Interviewer: The target is a DUF3237 domain-containing protein from Thermomonosporaceae, with this sequence: MPTTEEILAELPATPEPAGLKPLFRGVWRLAPPLPAGPRVIIGITEGVIQGRGLTARLTGPAADWLTVAPDGIGTLDWRGQLVTDEGAVIYLHGTGRMDTTQGTGALAVGSCLFETGAKELRWLNTVQAVYRSRTVAFGTPEAAYHDEYFELV

The starting design is a 65-residue minibinder: SRERLARSFRAMKRDFRRDMAKSPSSPEDKARWRAAFAPLEAMFDRRIRELDDDEDDDDDRRRRR

Modelled complex:
């Protein structure tokens, strides 16, 4: 029986490069933040994503339950649900990291998973997305995230 | 590190004010957002004071300004 180290040694020393395939672009409009200590809750009032031949819009509650460390590093934990033009429901849950001290223009990077019962969108249930999110006009009524999503392949 | 972080918070606060001044929203909407944002700004102000206090040992450093 090979040891764990022997099994590791039989793997390629360098993994093959992974790919990031364009998935969605998105916009999320923000409510004013609610700081509850290190937790800063950021409601999401409107949202839309578009890509892969679908367009889906936020319905119902959504928020980012951001945690801000003493050094200003934020850890995102956000959830929401969308309805497509065809009426399909898509749940989203993402996490990420950002330097909150950058203010407007701050970049968050992270990952996102999707859940849907729509048969034509079943492919989405096995997608691991990664994203870049830019904070725009934070602190004003125009505050938003401008997002790019990629499928890890 | 501590001083750099305090400068970052001050810069972010100035950016909030600058962005609000450029906002095309109504004065009523801007006032509502400014009021709702005040607790967050107060949190940053407190962190700036804590970092400045940690780096300042006495009143002599304040006179250099």

How does it sit?

Designer: Two helices and their connecting loop lie against a surface made largely of target loops. Helix 1 runs past target D71, T101 and T104, the binder's loop meets target P141 and E142, and helix 2 covers target L30 to P35 and F138 to P141. Every structure here, and every verdict on whether binding rises, falls or holds, is computed rather than measured.

Interviewer: What happens with S23N, F37L and R47E together?

Designer: Binder S23 hydrogen-bonds to target E142, F37 rests on target P33, F138 and G139, and R47 hydrogen-bonds to the backbone of target A69. The variant ranks worse, with no reliable pose. Lost aromatic surface or the charge reversal could matter, but the effects can't be separated.

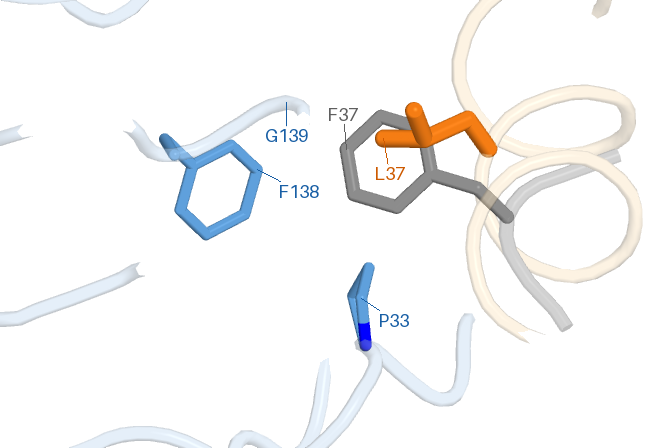
Binder substitution F37L, with the old side chain gray, the new one orange, and target P33, F138 and G139 blue. Dashes in these pictures mark polar contacts in a single prediction; a bond that most other predictions lack is treated as absent in the text.

Interviewer: And S23D alone?

Designer: This changes only the serine bonded to target E142. It underperforms in silico, and its placement is uncertain. Aspartate probably makes a poor partner because it replaces a hydrogen-bond donor with a negative charge beside a glutamate.

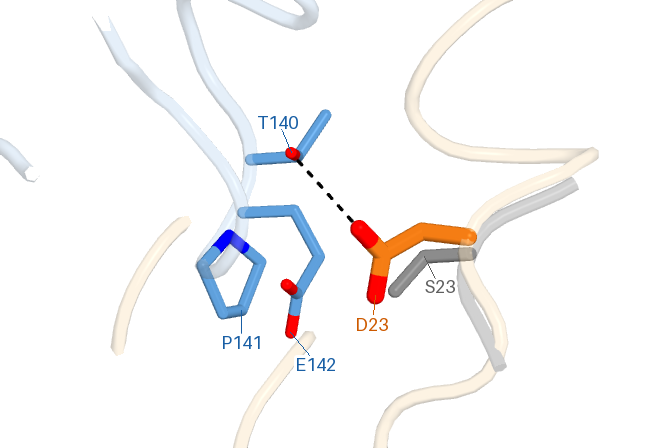
S23D beside target T140, P141 and E142.

Interviewer: How about L5N, M20Y and W33V?

Designer: Binder L5 touches target D71, M20 touches target T140, and W33 spreads across target L30 to P32, G139 to P141, and A143. The combination is predicted to be severely damaging and yields no trustworthy complex. Valine can't span what tryptophan does, a plausible cause, though not an isolated one.

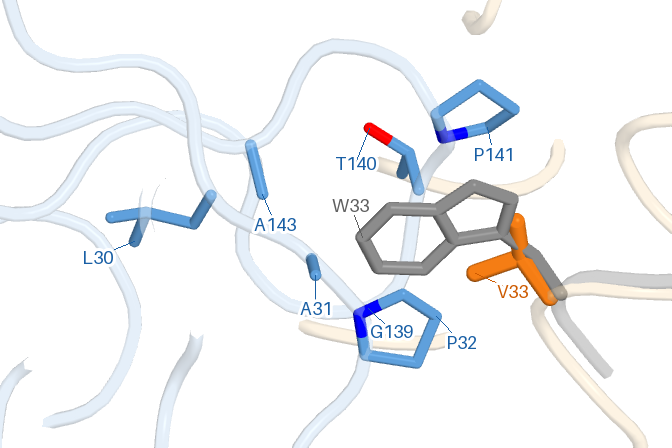
W33V with target L30 to P32, G139 to P141, and A143.

Interviewer: What about D19W, S25D and K30R?

Designer: Binder D19 hydrogen-bonds to target T104, S25 contacts target P141 and bonds to E142, and K30 grazes that same proline. This variant ranks far worse, and its binding mode is unresolved. It may suffer from the bulk at 19 or from another acid near target E142.

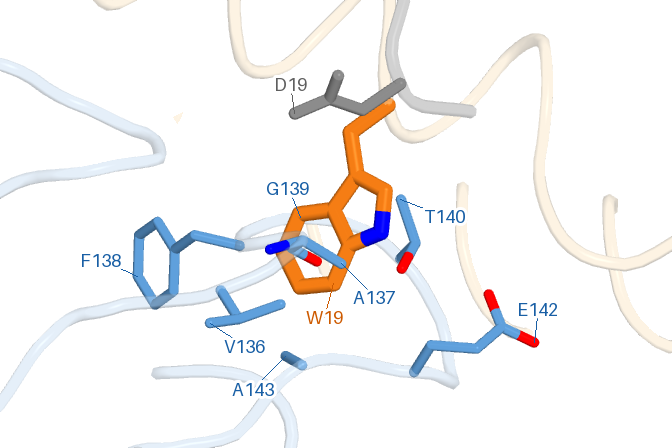
D19W near target V136 to T140, with the variant laid onto the earlier design's pose.

Interviewer: Suppose the substitutions are D19E, S23N and W33L.

Designer: The original residues supply hydrogen bonds to target T104 and E142, plus the broad tryptophan contact. Replacing them is expected to reduce affinity sharply. Without a dependable pose, I can only suggest that leucine covers too little or that the longer polar side chains miss their partners.

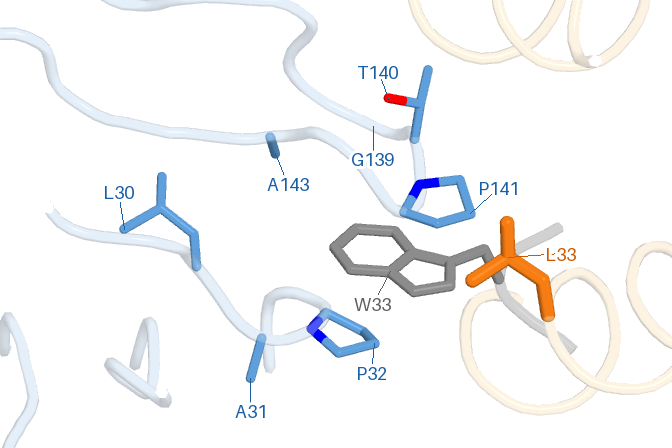
W33L with target L30 to P32 and G139 to P141.

Interviewer: And S8P, M20Q and L40R?

Designer: Binder S8 lies against target T101, M20 against target T140, and L40 against target P33 and F138. The variant ranks worse and can't be placed with confidence. Proline may disturb helix 1, and arginine brings charge to a nonpolar patch. The starting design remains the current lead.

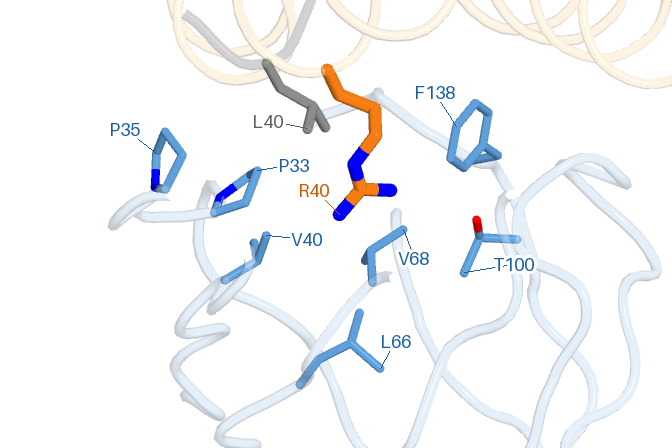
L40R among target P33, P35, V40, L66, V68, T100 and F138.

Interviewer: What does A36G do?

Designer: It removes the binder methyl group that sits on target P32. The variant outperforms in silico and becomes the current lead. Glycine only brushes target P32 and P33, but binder F16 gains target T104, M20 gains target P141, and W33 forms a hydrogen bond to the backbone of target G139. Binder F9 and R47 lose their contacts with target T101 and A69. Glycine usually costs helix stability, so I infer that the extra room lets the binder settle more favorably.

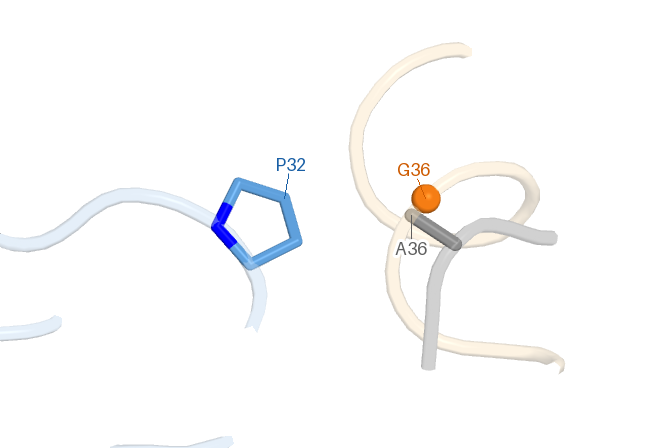
A36G opposite target P32.

Interviewer: With that in place, what about K30L?

Designer: Binder K30 makes only glancing contact with target P141. The substitution is predicted to be highly damaging, leaving no credible pose. So light a contact doesn't explain the result.

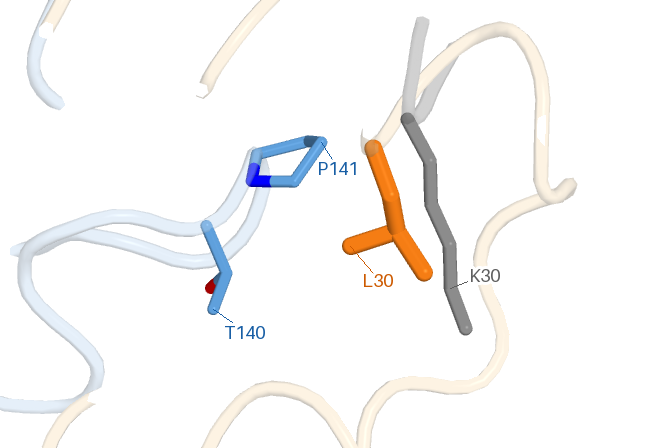
K30L near target T140 and P141.

Interviewer: How do M12T, W33S and L40W fare?

Designer: Binder M12 touches target G103, W33 bridges the target loops around P32 and G139, and L40 meets target P33 and F138. The variant ranks worse. T12 keeps its contact, while S33 hydrogen-bonds to the backbone of target G139 and T140 but gives up target L30 to P32. W40 extends to target V40, L66, V68 and T100, and binder M43 also reaches V68. That added packing may partly offset the missing ring at 33.

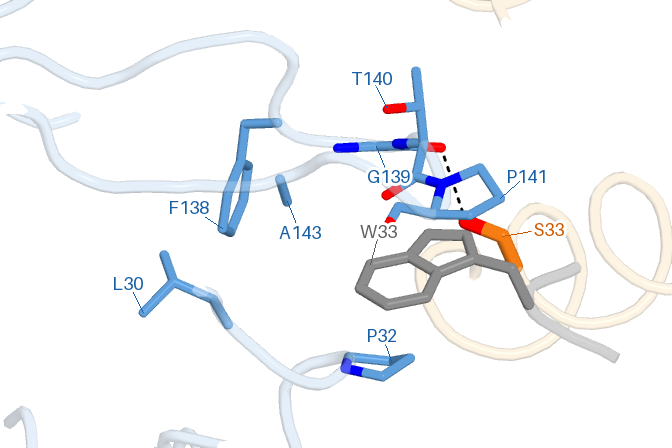
W33S with target L30, P32, F138 to P141, and A143.

Interviewer: And M12F, F16I and P24V?

Designer: Binder M12 rests on target G103, F16 on target T104, F138 and G139, and P24 on target E142. This set underperforms badly in silico. F12 picks up target F138, but I16 keeps only target G139 and V24 hardly reaches E142. Binder D29 gains target P141, while W33 loses its backbone hydrogen bond and L40 loses target F138. The new ring may displace its neighbors, or the loop may miss its rigid proline.

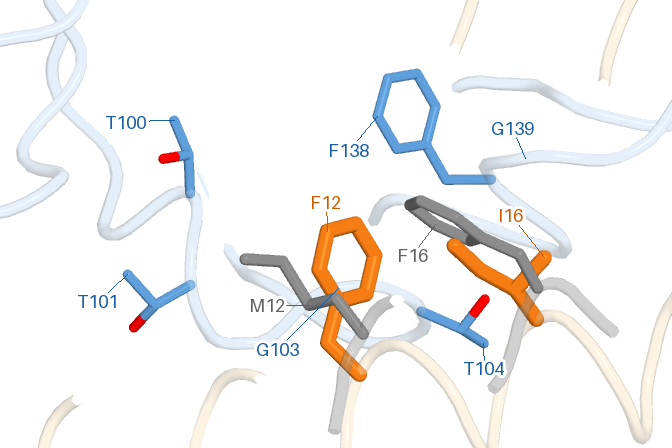
M12F and F16I near target T100, T101, G103, T104, F138 and G139.

Interviewer: What about F16Q, M20L and L40K?

Designer: Binder F16 and L40 both contact target F138, and M20 lies on target T140 and P141. A large drop in affinity is expected, and no convincing pose emerges. Surrounding the target's phenylalanine with polar groups is a likely problem, though M20L may contribute.

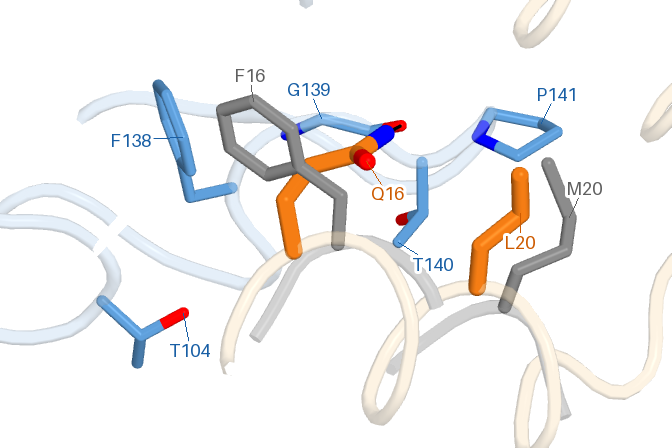
F16Q and M20L with target T104 and F138 to P141.

Interviewer: What does W33Y do by itself?

Designer: The binder's tryptophan spans both target loops and bonds to the backbone of target G139. The variant ranks far worse. Tyrosine retains target P32, T140 and P141, but loses the hydrogen bond along with target L30, A31, G139 and A143. Helix 1 trades contacts around target T101 and T104, and binder F37 gains target P32. In this setting, the smaller ring seems to fill the site incompletely.

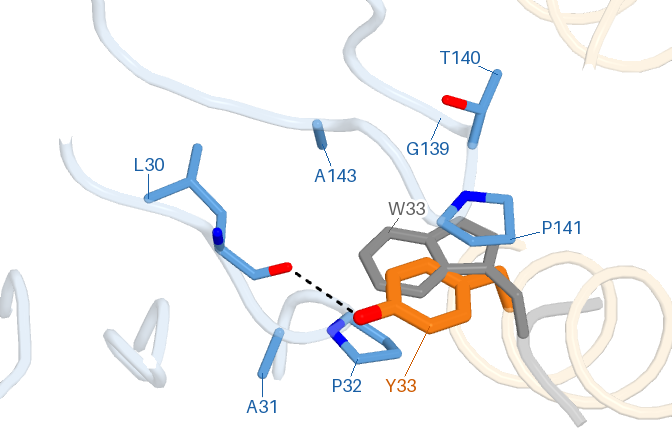
W33Y with target L30 to P32, G139 to P141, and A143.

Interviewer: And F16W, S23G and P24L?

Designer: Binder F16 covers target T104, F138 and G139, S23 touches target T140 and bonds to E142, and P24 also meets E142. The variant is predicted to be very damaging, with its position left uncertain. Tryptophan could crowd the site, and the other substitutions remove a hydroxyl and probably loosen the loop. The A36G design is still the current lead.

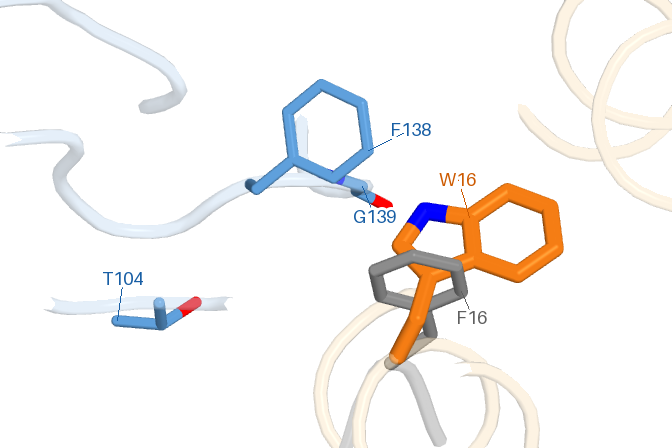
F16W against target T104, F138 and G139.

Interviewer: What happens with D19N and R32P?

Designer: In the current lead, binder D19 only skims target T104, A137 and T140, and R32 has no persistent target contact. The pair is expected to enhance affinity greatly, and both are carried forward. N19 rests on target A137 and hydrogen-bonds to the backbone of F138, while the binder's new proline lightly touches the target's P32. Binder S1 and R4 gain hydrogen bonds to the backbone of target P70 and D71, respectively, though L5, M12 and F16 each lose a contact. Asparagine can donate a hydrogen bond where aspartate can't, and proline may reshape helix 2, so either could be responsible.

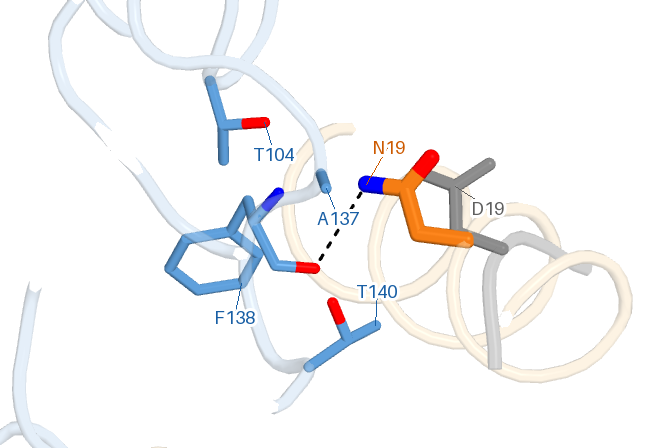
D19N with target T104, A137, F138 and T140.

Interviewer: From there, what about P32F, W33L and P39L?

Designer: Binder P32 brushes target P32, W33 still bridges the two target loops, and P39 lies on target P35. The variant ranks far worse and has no well-defined pose. Leucine again offers less surface at 33, and replacing both prolines could alter the shape of the helix.

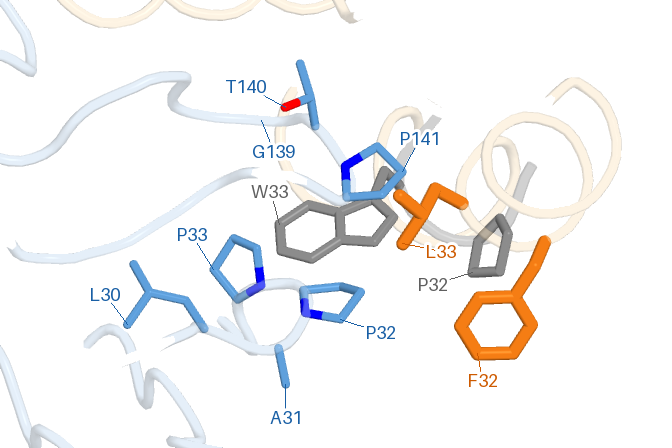
W33L and P32F near target L30 to P33 and G139 to P141, with the variant laid onto the earlier design's pose.

Interviewer: How does R4Q fare?

Designer: Binder R4 forms a salt bridge with target D99, contacts target D71 and T101, and bonds to the D71 backbone. The substitution is predicted to be tolerated, with no real change, so the current lead stays. Glutamine keeps only the packing on target D71. The arginine's polar links may be worth little because water competes for them.

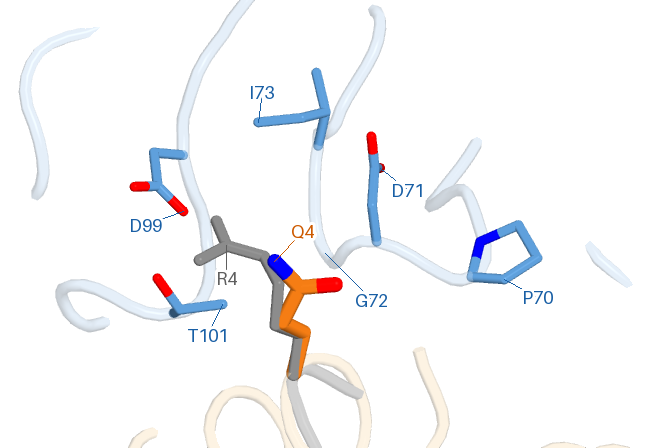
R4Q near target P70 to I73, D99 and T101.

Interviewer: And R4Q together with D29E?

Designer: Binder R4 has those same partners, and D29 just reaches target P141. This ranks about level with the current lead and isn't adopted. Q4 again touches target D71, E29 stays marginal, and binder L5 loses target P70. Lengthening the acid apparently gives it nothing new to hold.

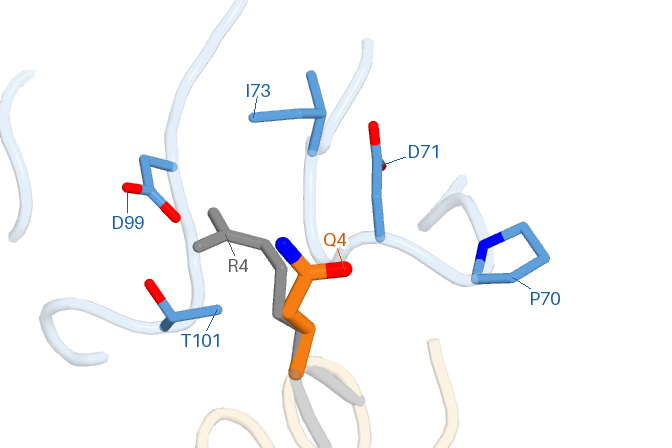
R4Q with target P70, D71, I73, D99 and T101.

Interviewer: What about F16V?

Designer: Binder F16 now lies on target F138 and G139. Predicted affinity is essentially unchanged, and the current lead keeps its phenylalanine. Valine reaches both target residues, suggesting that a smaller nonpolar group suffices here. That also cautions against blaming position 16 alone for the earlier combinations.

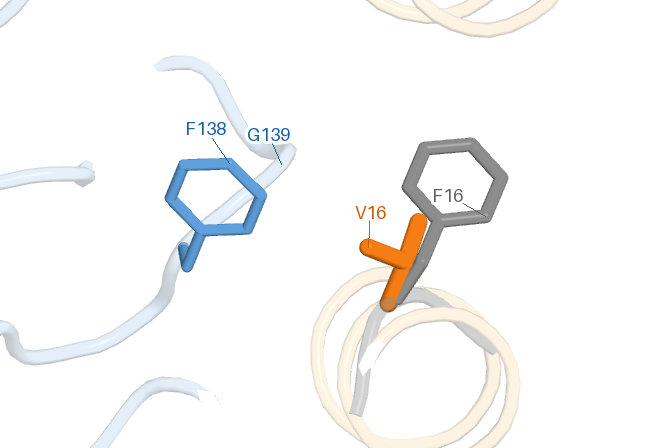
F16V against target F138 and G139.

Interviewer: And R7K, W33Y and P39E?

Designer: Binder R7 touches target T101, W33 spans the loops around target P32 and G139, and P39 meets target P35. The combination is predicted to be advantageous and becomes the current lead. K7 and E39 preserve the old contacts, and binder M43 gains target V40. Y33 hydrogen-bonds to the backbone of target L30 while covering A31, P32 and G139 to P141. Tyrosine ranks far worse alone on the earlier lead, so the changed surroundings may seat it better, but no single substitution can take the credit.

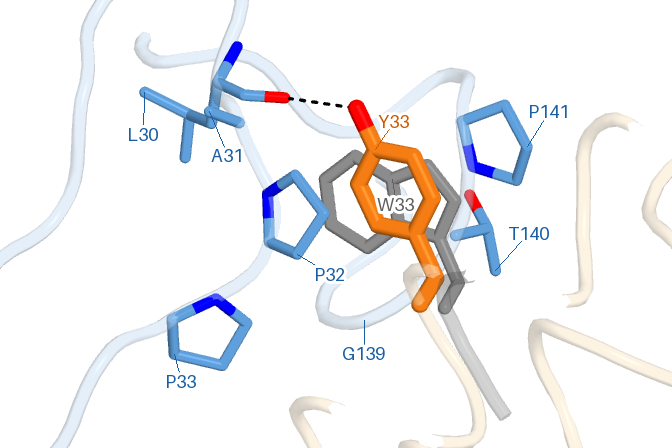
W33Y with target L30 to P33 and G139 to P141.

Interviewer: Which design comes out best overall?

Designer: That one. It carries R7K, D19N, R32P, W33Y, A36G and P39E, ranks far better than the start, and has a confidently predicted interface. Its sequence is: SRERLAKSFRAMKRDFRRNMAKSPSSPEDKAPYRAGFAELEAMFDRRIRELDDDEDDDDDRRRRR

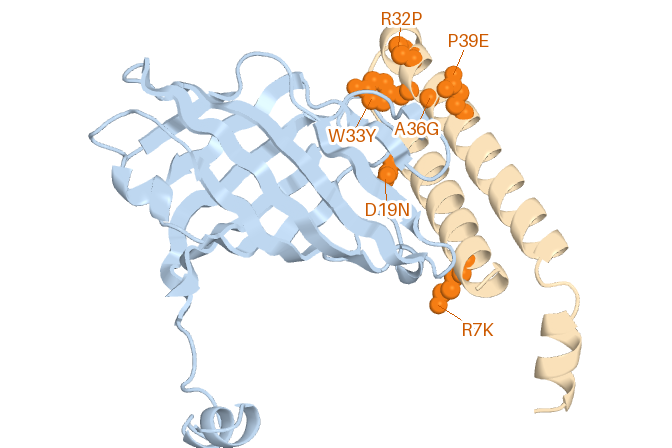
The whole final complex, with the target pale blue, the binder pale orange, and side chains that differ from the start as orange spheres.

Interviewer: So what does this target want from a binder?

Designer: The predictions favor a large aromatic at binder position 33, bridging the target loops around P32 and G139. Tryptophan serves in the earlier leads, while tyrosine depends on its setting. Glycine at 36 is the one gain traced to a single substitution. Asparagine at 19, bonded to the target F138 backbone, is favored together with proline at 32.

The best design also keeps nonpolar side chains at binder 12, 16 and 37 around target F138, at 20 on target T140, and at 40 and 43 near target V40. Serines at binder 23 and 25 hydrogen-bond to target E142, with proline between them. There is latitude at binder 4 and 16, which accept glutamine and valine.

The predictions disfavor aspartate at binder 23 and, for unclear reasons, leucine at 30. On weaker evidence from combined substitutions, they also argue against a nonaromatic residue at 33, a positive charge at 40, an acid at 25, and replacing the loop proline at 24.